A phenylalanine in a loop just past the end of a helix is the landmark of this site on chromate reductase from Burkholderiales. Around it lie the chain's first residue and a second helix near the C-terminus. The binder is a nanobody of 121 residues, numbered sequentially along its chain rather than by an antibody scheme. All structures and binding outcomes here are computed estimates, and none has been measured.

Target sequence: MIILILAASAQRQSVNKRLAHSIELLLRARGFADIERPDFKSFTMPMYDGDLEMENGVPAAARDLADHVQKADAVIICTPEYNGSIPGSLKNALDWVSRLSPHPLIGKPVLMTGASPGVLGSIRSLWHSRVPFEALGAFVFPEMFGLGLATNAFDTDGQLKDPKRQQQLAQLCEKFLALAVRAKASV

Starting nanobody: QVQLVETGGGLVQPGGSLRLSCAASGFLFLVYSMGWARQVPGKGLEWVSYIYPFGETKYQDSVKGRFTISRDNAKSTVYLQMNSLKPEDTAVYYCATVSILTSGEPKFESWGQGTQVTVSS

Predicted complex (target, then binder):
Amino acid sequence: MIILILAASAQRQSVNKRLAHSIELLLRARGFADIERPDFKSFTMPMYDGDLEMENGVPAAARDLADHVQKADAVIICTPEYNGSIPGSLKNALDWVSRLSPHPLIGKPVLMTGASPGVLGSIRSLWHSRVPFEALGAFVFPEMFGLGLATNAFDTDGQLKDPKRQQQLAQLCEKFLALAVRAKASV
Amino acid sequence: QVQLVETGGGLVQPGGSLRLSCAASGFLFLVYSMGWARQVPGKGLEWVSYIYPFGETKYQDSVKGRFTISRDNAKSTVYLQMNSLKPEDTAVYYCATVSILTSGEPKFESWGQGTQVTVSS
């Protein structure tokens, strides 16, 4: 079983990359060894434009991201909140990936998570992100996880300092994994 | 709350076989690694075998080729088939949930009550 964890940030010191690492640790502790966590910066692509698609086709970076999604049995997103919503770079990646036929998000289990330095924990970005993922046919898990005040939320081992938040994250990941395991077994 | 109930222990002659069962409830068994450990008389507790959610298995060297761990996710049950039993396999056998440490070593966390296995002529 292959799990893709994607922190939708190009910044090296992103709190969402730290959250993605914490999630990876939780999954590995359960014995899920096939985890991919590529750097989102490696999926640099131009703004979607139908003329660019007609002239040049789908960019190699978008095809690479689509390959990661296709191979994965489940996807976990860790997204920042920019201007009360989804990062433009994440939306743009979805716009390009959707041009593939078939594209890899159809029927894909997706868990939305996010972290922010402020108190909101990317909650508006999480709600807004459901729309493009669901419109593309992903099975977006109903529960989500938002980590507010995230700058100082991680211990030296990469786990969450607050044991209640750590337990909440672990329980959410277990529920999502149970869904993904059942979905894989039924095909 | 995690509940684990072991069955299938007993008295068996050297070279014999036993199959241990562990019925699990109260947690999402499907996504847990599971394992067996044993308490040998006069010695400490030692891990025997563990199995990942998708069926990859690990064994202590002393039981490789003789013991087989398996799981039935539909029944939330873990098994230990023990063949070619030796007197040194005499122990209380415990089922447990397993976490995999970053070192790669297993940590046995929630335990059953245990079942006695006695290998004697």
């Amino acid at each position: 079983m292959i799990i893709l964890i994607l922190a939708a940030s190009a910044q090296r010191q992103s709190v969402n990359k730290r959250l993605a690492h914490s999630i990876e640790l939780l999954l590995r502790a359960r014995g899920f060894a096939d985890i991919e966590r590529p750097d989102f910066k490696s999926f640099t692509m131009p703004m979607y434009d139908g003329d660019l698609e007609m002239e040049n086709g789908v960019p190699a970076a978008a095809r690479d991201l689509a390959d990661h999604v296709q191979k994965a049995d489940a996807v976990i997103i860790c997204t920042p909140e920019y201007n009360g919503s989804i990062p433009g770079s994440l939306k743009n990646a979805l716009d390009w990936v959707s041009r593939l036929s078939p594209h890899p998000l159809i029927g894909k289990p997706v868990l939305m998570t996010g972290a922010s330095p402020g108190v909101l924990g990317s909650i508006r970005s999480l709600w807004h992100s459901r729309v493009p993922f669901e419109a593309l046919g992903a099975f977006v898990f109903p529960e989500m996880f938002g980590l507010g005040l995230a700058t100082n939320a991680f211990d030296t081992d990469g786990q969450l300092k607050d044991p209640k938040r750590q337990q909440q994250l672990a329980q959410l990941c277990e529920k999502f994994l149970a869904l993904a395991v059942r979905a894989k077994a039924s095909v | 709350q995690v509940q684990l109930v072991e069955t299938g222990g007993g008295l068996v002659q050297p070279g014999g076989s036993l199959r241990l069962s562990c019925a699990a409830s109260g947690f999402l068994f499907l996504v847990y690694s599971m394992g067996w450990a044993r308490q040998v008389p006069g010695k400490g507790l030692e891990w025997v075998s563990y199995i990942y959610p998708f069926g990859e298995t690990k064994y202590q060297d002393s039981v490789k080729g003789r013991f087989t761990i398996s799981r039935d996710n539909a029944k939330s049950t873990v098994y230990l088939q023990m063949n070619s039993l030796k007197p040194e396999d005499t122990a209380v056998y415990y089922c447990a949930t397993v976490s995999i440490l970053t070192s790669g070593e297993p940590k046995f966390e929630s335990w059953g009550q245990g079942t006695q296995v006695t290998v004697s002529s």

At the start, the binder's CDR1 lies against the target's C-terminal helix, between E174 and R182. CDR2 covers the target's M1, G31 and the landmark F32, while CDR3 makes a backbone hydrogen bond to the target's A29. Each mutant is built on the best design so far, called the template, and compared with it. Every swap is in the binder.

In the L28F, Y32D mutant, the binder's predicted hold on the target is far weaker. Both positions are in CDR1. In the template, L28 rests against the target's E174 and K175, while Y32 lies along the target's R30 and E174 and hydrogen bonds to the latter. The mutant has no reliable docked structure. Aspartate would put a negative charge near that glutamate, a plausible cost, but the bulkier F28 may also contribute.

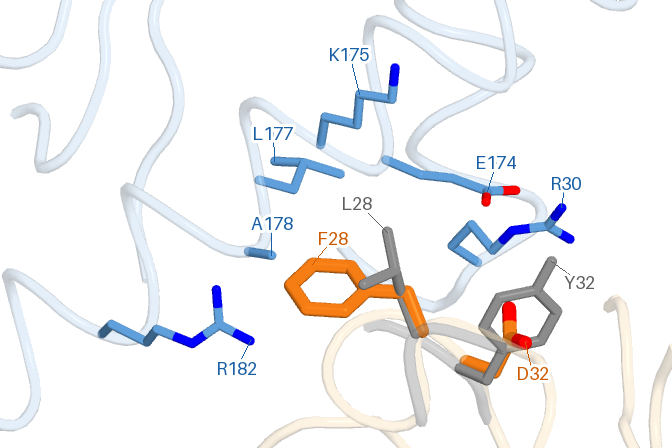
L28F and Y32D laid onto the template's pose near target R30, E174 and K175, with old side chains gray, new ones orange and target residues blue. Each close-up shows one of several predicted models, with close polar atoms joined by dashes; the text follows the consensus of the predictions, so the two can differ.

With Y32K, the modelled complex seems far more loosely bound. Lysine might in principle pair with the target's E174, yet the model cannot place this mutant with confidence. A flexible, positive chain probably substitutes poorly for a flat ring that lies beside the target's positive R30 and holds a hydroxyl toward E174.

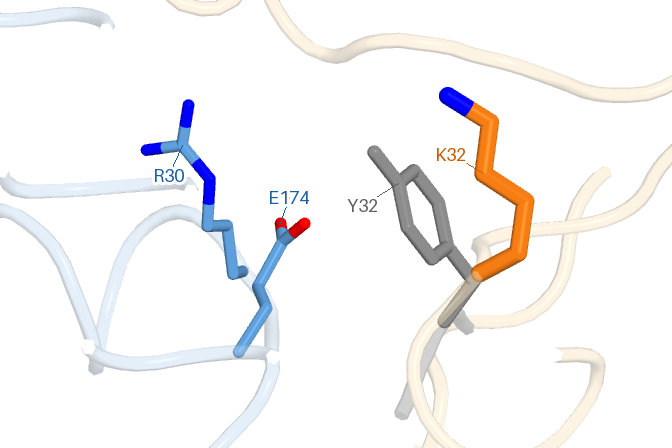
Y32K beside target R30 and E174.

S33R is expected to lower affinity for the target sharply. The small CDR1 serine hydrogen bonds to the backbone of the target's R30, and with arginine no dependable binding arrangement emerges. A position this close to the target's main chain likely has little room for a long, charged side chain.

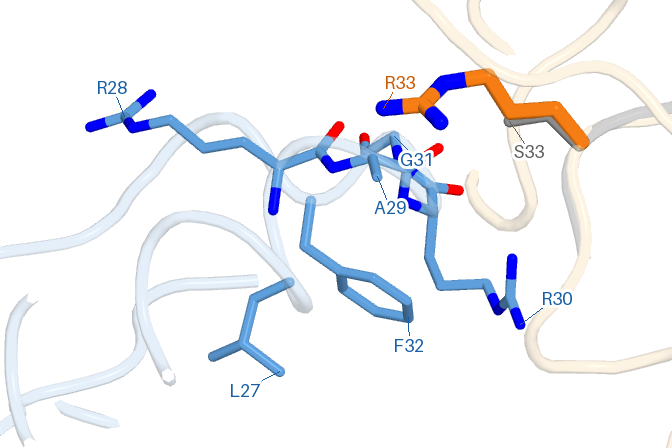
S33R laid onto the template's pose, with the target stretch from L27 to F32.

If F54D is made, the binder is predicted to bind much worse. F54 in CDR2 sits against the target's M1, F32 and V181, all nonpolar. The mutant finds no convincing pose. The likely problem is a carboxylate that must give up water beside a greasy surface.

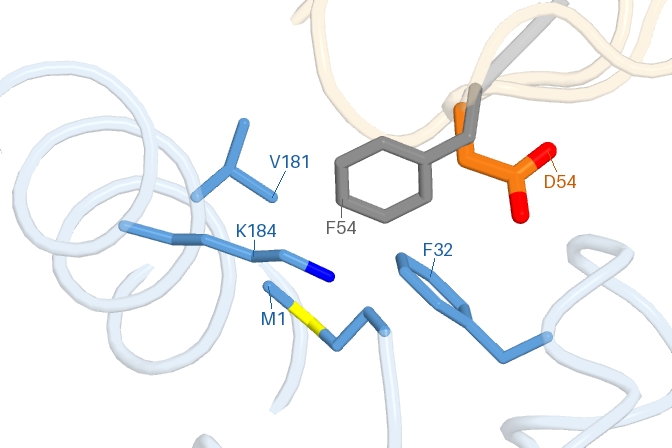
F54D near target M1, F32, V181 and K184.

Judged against the template, the Y32L, S33N mutant's computed hold is far looser. Leucine cannot reproduce the tyrosine's hydrogen bond to the target's E174, and asparagine adds bulk where serine meets the backbone of the target's R30. No trustworthy complex is available to show which change matters more.

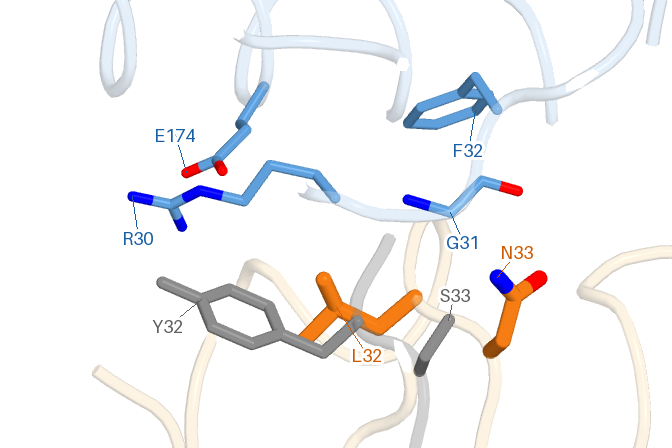
Y32L and S33N near target R30, G31, F32 and E174.

The verdict on T102K is a greatly improved binder, by prediction. In CDR3, T102 only grazes the target's L25, whereas K102 lies against the target's R28. Both side chains are positive, so any benefit at this contact presumably comes from the lysine's long hydrocarbon stem.

The rest of the interface also adjusts. The binder's S33 trades its earlier bond to the target's R30 for a backbone-to-backbone one and adds a hydrogen bond to the backbone of the target's G31. The binder's L30 gains the target's A178, while L28 leaves the target's K175 and Y32 stops pressing on E174 but keeps its hydrogen bond. This reseating may matter as much as the lysine's own contact. T102K becomes the template.

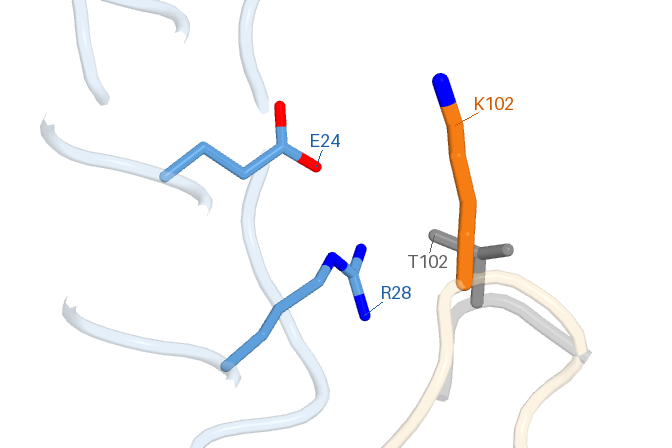
T102K near target E24 and R28, with the previous binder laid onto the new pose.

In the S33D, Y52N, F54P mutant, the predicted grip on the target is much weaker. In the template, S33 bonds to the backbone of the target's R30 and G31, Y52 of CDR2 covers the target's G31 and A33, and F54 now contacts only M1. The mutant cannot be docked with any certainty. Aspartate could repel backbone carbonyls, asparagine gives up an aromatic face, and proline directly after the binder's P53 could distort CDR2. Their effects cannot be separated.

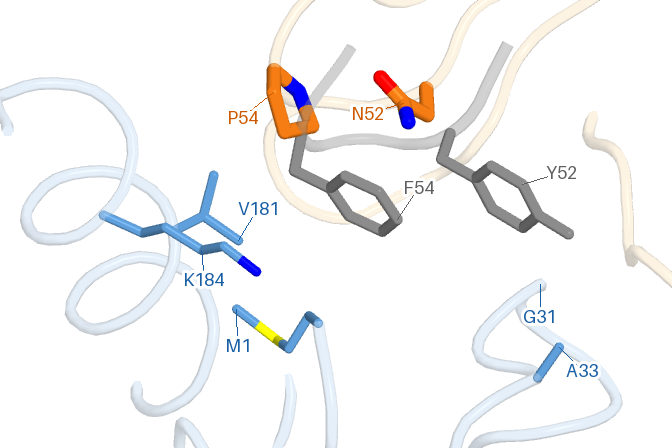
Y52N and F54P near target M1, G31, A33, V181 and K184.

With I100V and L101Y, the complex seems far less tightly bound in the model. These CDR3 neighbours both hydrogen bond through their backbones to the target's R28, and the I100 side chain rests on the target's G31 and A33. No credible pose remains in the mutant. A shorter side chain at 100 or a larger one at 101 might unsettle the loop, but the contacts do not say which.

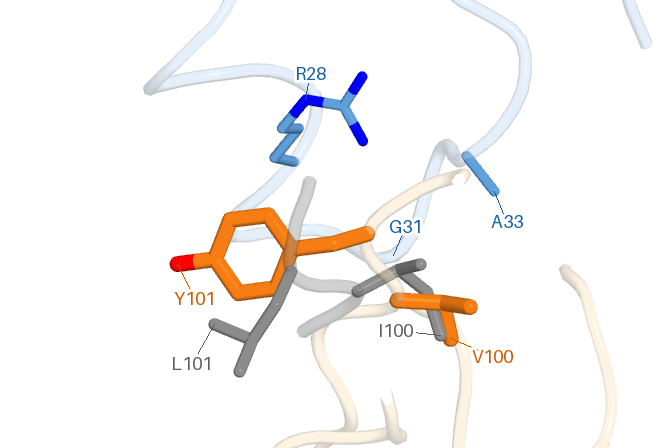
I100V and L101Y laid onto the template's pose near target R28, G31 and A33.

Together, V31W and S33Y are expected to reduce affinity greatly. The binder's V31 nestles among the target's F32, E174, L177 and A178, and S33 sits tight against the target's loop backbone. The mutant's placement is unreliable. Crowding is the natural inference when two small side chains become large aromatics, though either swap could suffice.

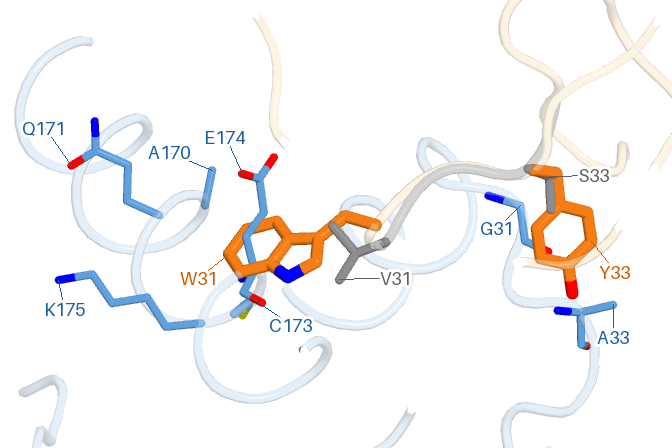
V31W and S33Y laid onto the template's pose near target G31, A33, E174 and A178.

If F54A and E109Q are made, the binder is predicted to bind better. A54 keeps the contact with the target's M1, so this template evidently does not need the ring. In CDR3, E109 has no steady partner, and the neutral Q109 just brushes the target's A29. The binder's E56 also comes near the target's D34, a like-charge pairing unlikely to help. These contacts do not explain the gain, and neither swap can be credited alone. Both pass into the template.

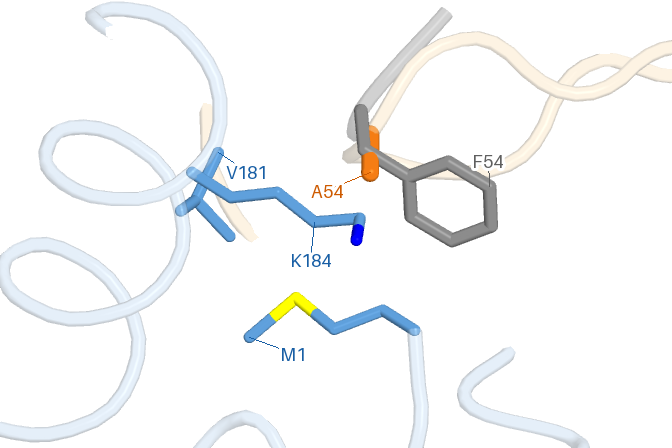
F54A near target M1, V181 and K184.

Against this template, the I100M mutant's modelled hold is neither firmer nor looser. Methionine preserves the backbone hydrogen bond to the target's R28 and the contacts with G31 and A33, and it also reaches the target's F32. The extra reach brings no evident benefit, so the template keeps isoleucine.

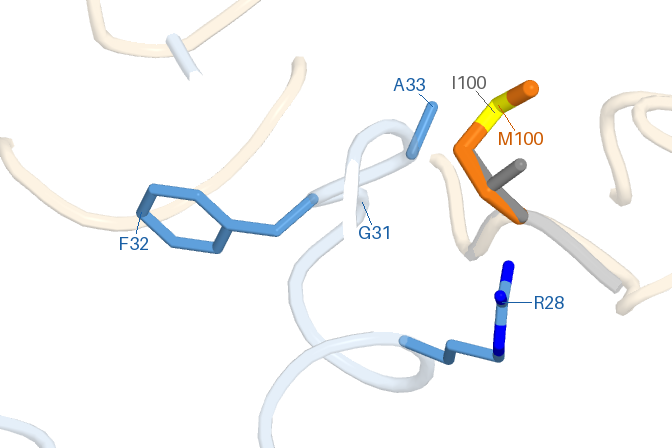
I100M beside target R28, G31, F32 and A33.

For L30I, Y52F and I100M together, the computed verdict is an improved binder. In CDR1, I30 meets the same target residues as leucine, namely A178, V181 and R182. F52 rests on the target's A33 as tyrosine does, so the hydroxyl looks dispensable. M100 again adds the target's F32. Elsewhere, the binder's A54 gains the target's K184, and L101 loses its backbone bond to the target's R28. Subtle changes in nonpolar fit may be responsible, but the contacts show no clear cause. All three swaps are carried forward.

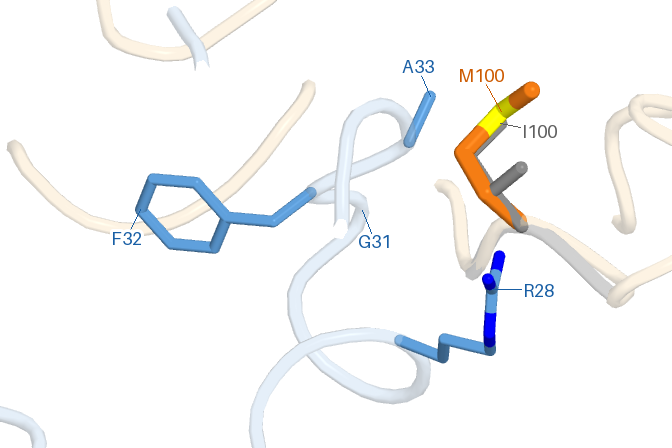
I100M in the triple mutant, beside target R28, G31, F32 and A33.

In the Y32L mutant, the hold on the target is predicted to be weaker. Leucine still lies against the target's R30, but the hydrogen bond to E174 is gone. So is a backbone bond between the binder's V98 and the target's G31. This suggests that tyrosine both ties CDR1 to the C-terminal helix and helps keep CDR3 seated, which nonpolar contact alone does not achieve.

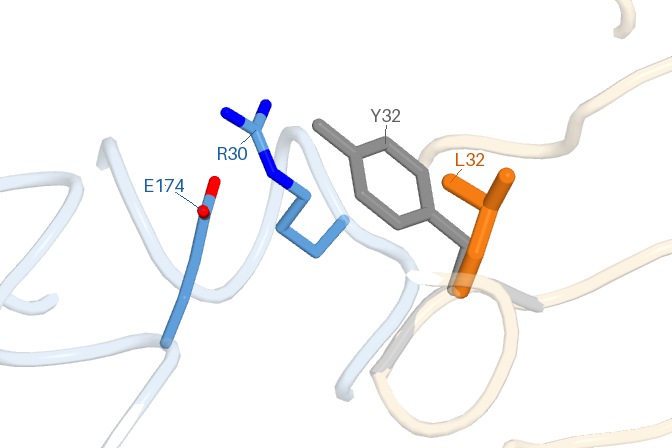
Y32L beside target R30 and E174.

With Y32L, V98T and K102V, the predicted complex seems much more loosely bound. Besides losing the tyrosine, this mutant puts a polar side chain at V98, whose backbone bonds to the target's G31. It also removes the lysine that lies on the target's R28, near the like-charged R37. No well-defined pose results. The drop exceeds that of Y32L alone, so one or both CDR3 swaps probably add to the damage, despite any relief of charge repulsion.

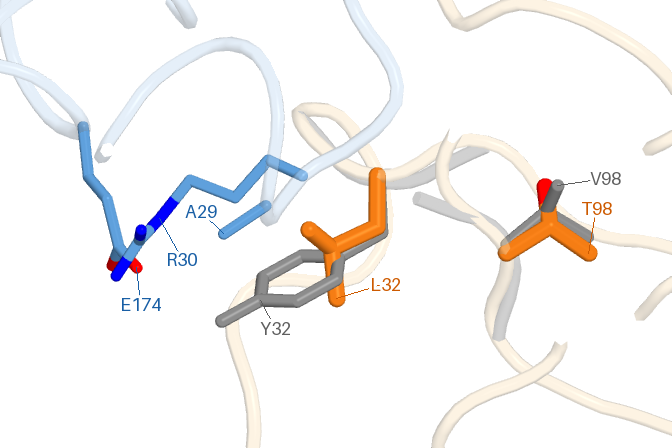
Y32L and V98T laid onto the template's pose near target A29, R30 and E174.

M100I is expected to leave affinity essentially intact. Isoleucine gives up the target's F32 but keeps G31, A33 and the backbone bond to R28. The two side chains again look interchangeable, which points to L30I, Y52F or both as the source of their triple mutant's gain. The template keeps methionine.

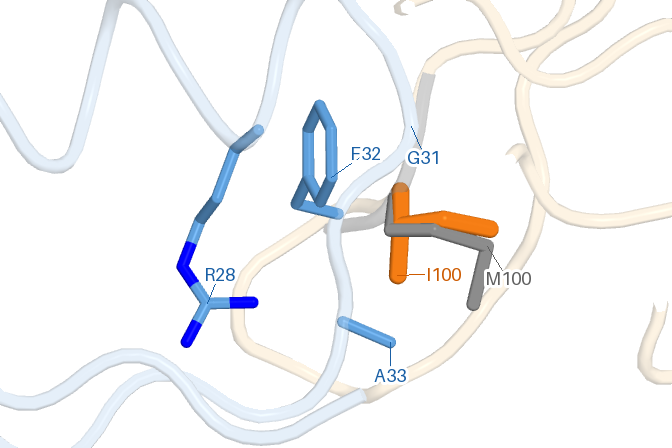
M100I beside target R28, G31, F32 and A33.

The best design overall carries L30I, Y52F, F54A, I100M, T102K and E109Q. Its interface is modelled with confidence, and it is predicted to bind far better than the starting nanobody.

Final nanobody: QVQLVETGGGLVQPGGSLRLSCAASGFLFIVYSMGWARQVPGKGLEWVSYIFPAGETKYQDSVKGRFTISRDNAKSTVYLQMNSLKPEDTAVYYCATVSMLKSGEPKFQSWGQGTQVTVSS

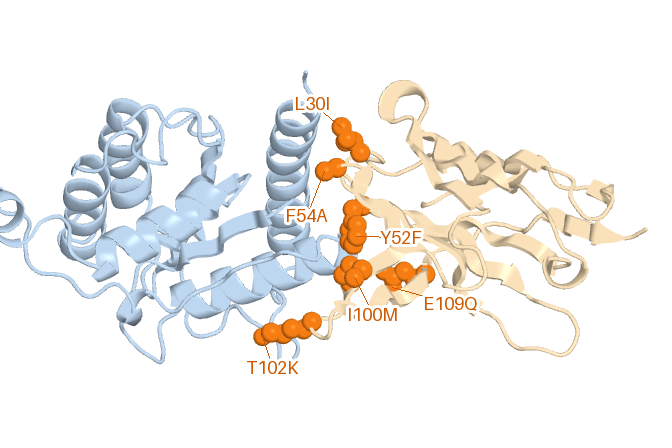
The whole final complex, with the target pale blue, the binder pale orange and side chains that differ from the start as orange spheres.

On this target, the predictions favor a binder that hydrogen bonds to the main chain at R28, R30 and G31, here through binder positions 100, 33 and 98. They favor a small serine at 33 and a tyrosine at 32 that lies on the target's R30 and bonds to E174. Modest nonpolar side chains at binder positions 30 and 31 suit the helix face around the target's L177, A178 and V181. An aromatic ring at 52 covers the target's A33, alanine suffices at 54 beside the target's M1, and isoleucine or methionine serves at 100. Lysine at 102, reaching the target's R28, gives the clearest predicted gain from a single swap.

The predictions argue against replacing the binder's Y32 with lysine or leucine, putting arginine at 33, or placing aspartate at 54. Other bulky residues at 31 and 33, and shorter ones at 100 and 102, appear only in poorly ranked combinations, so the case against each is less certain.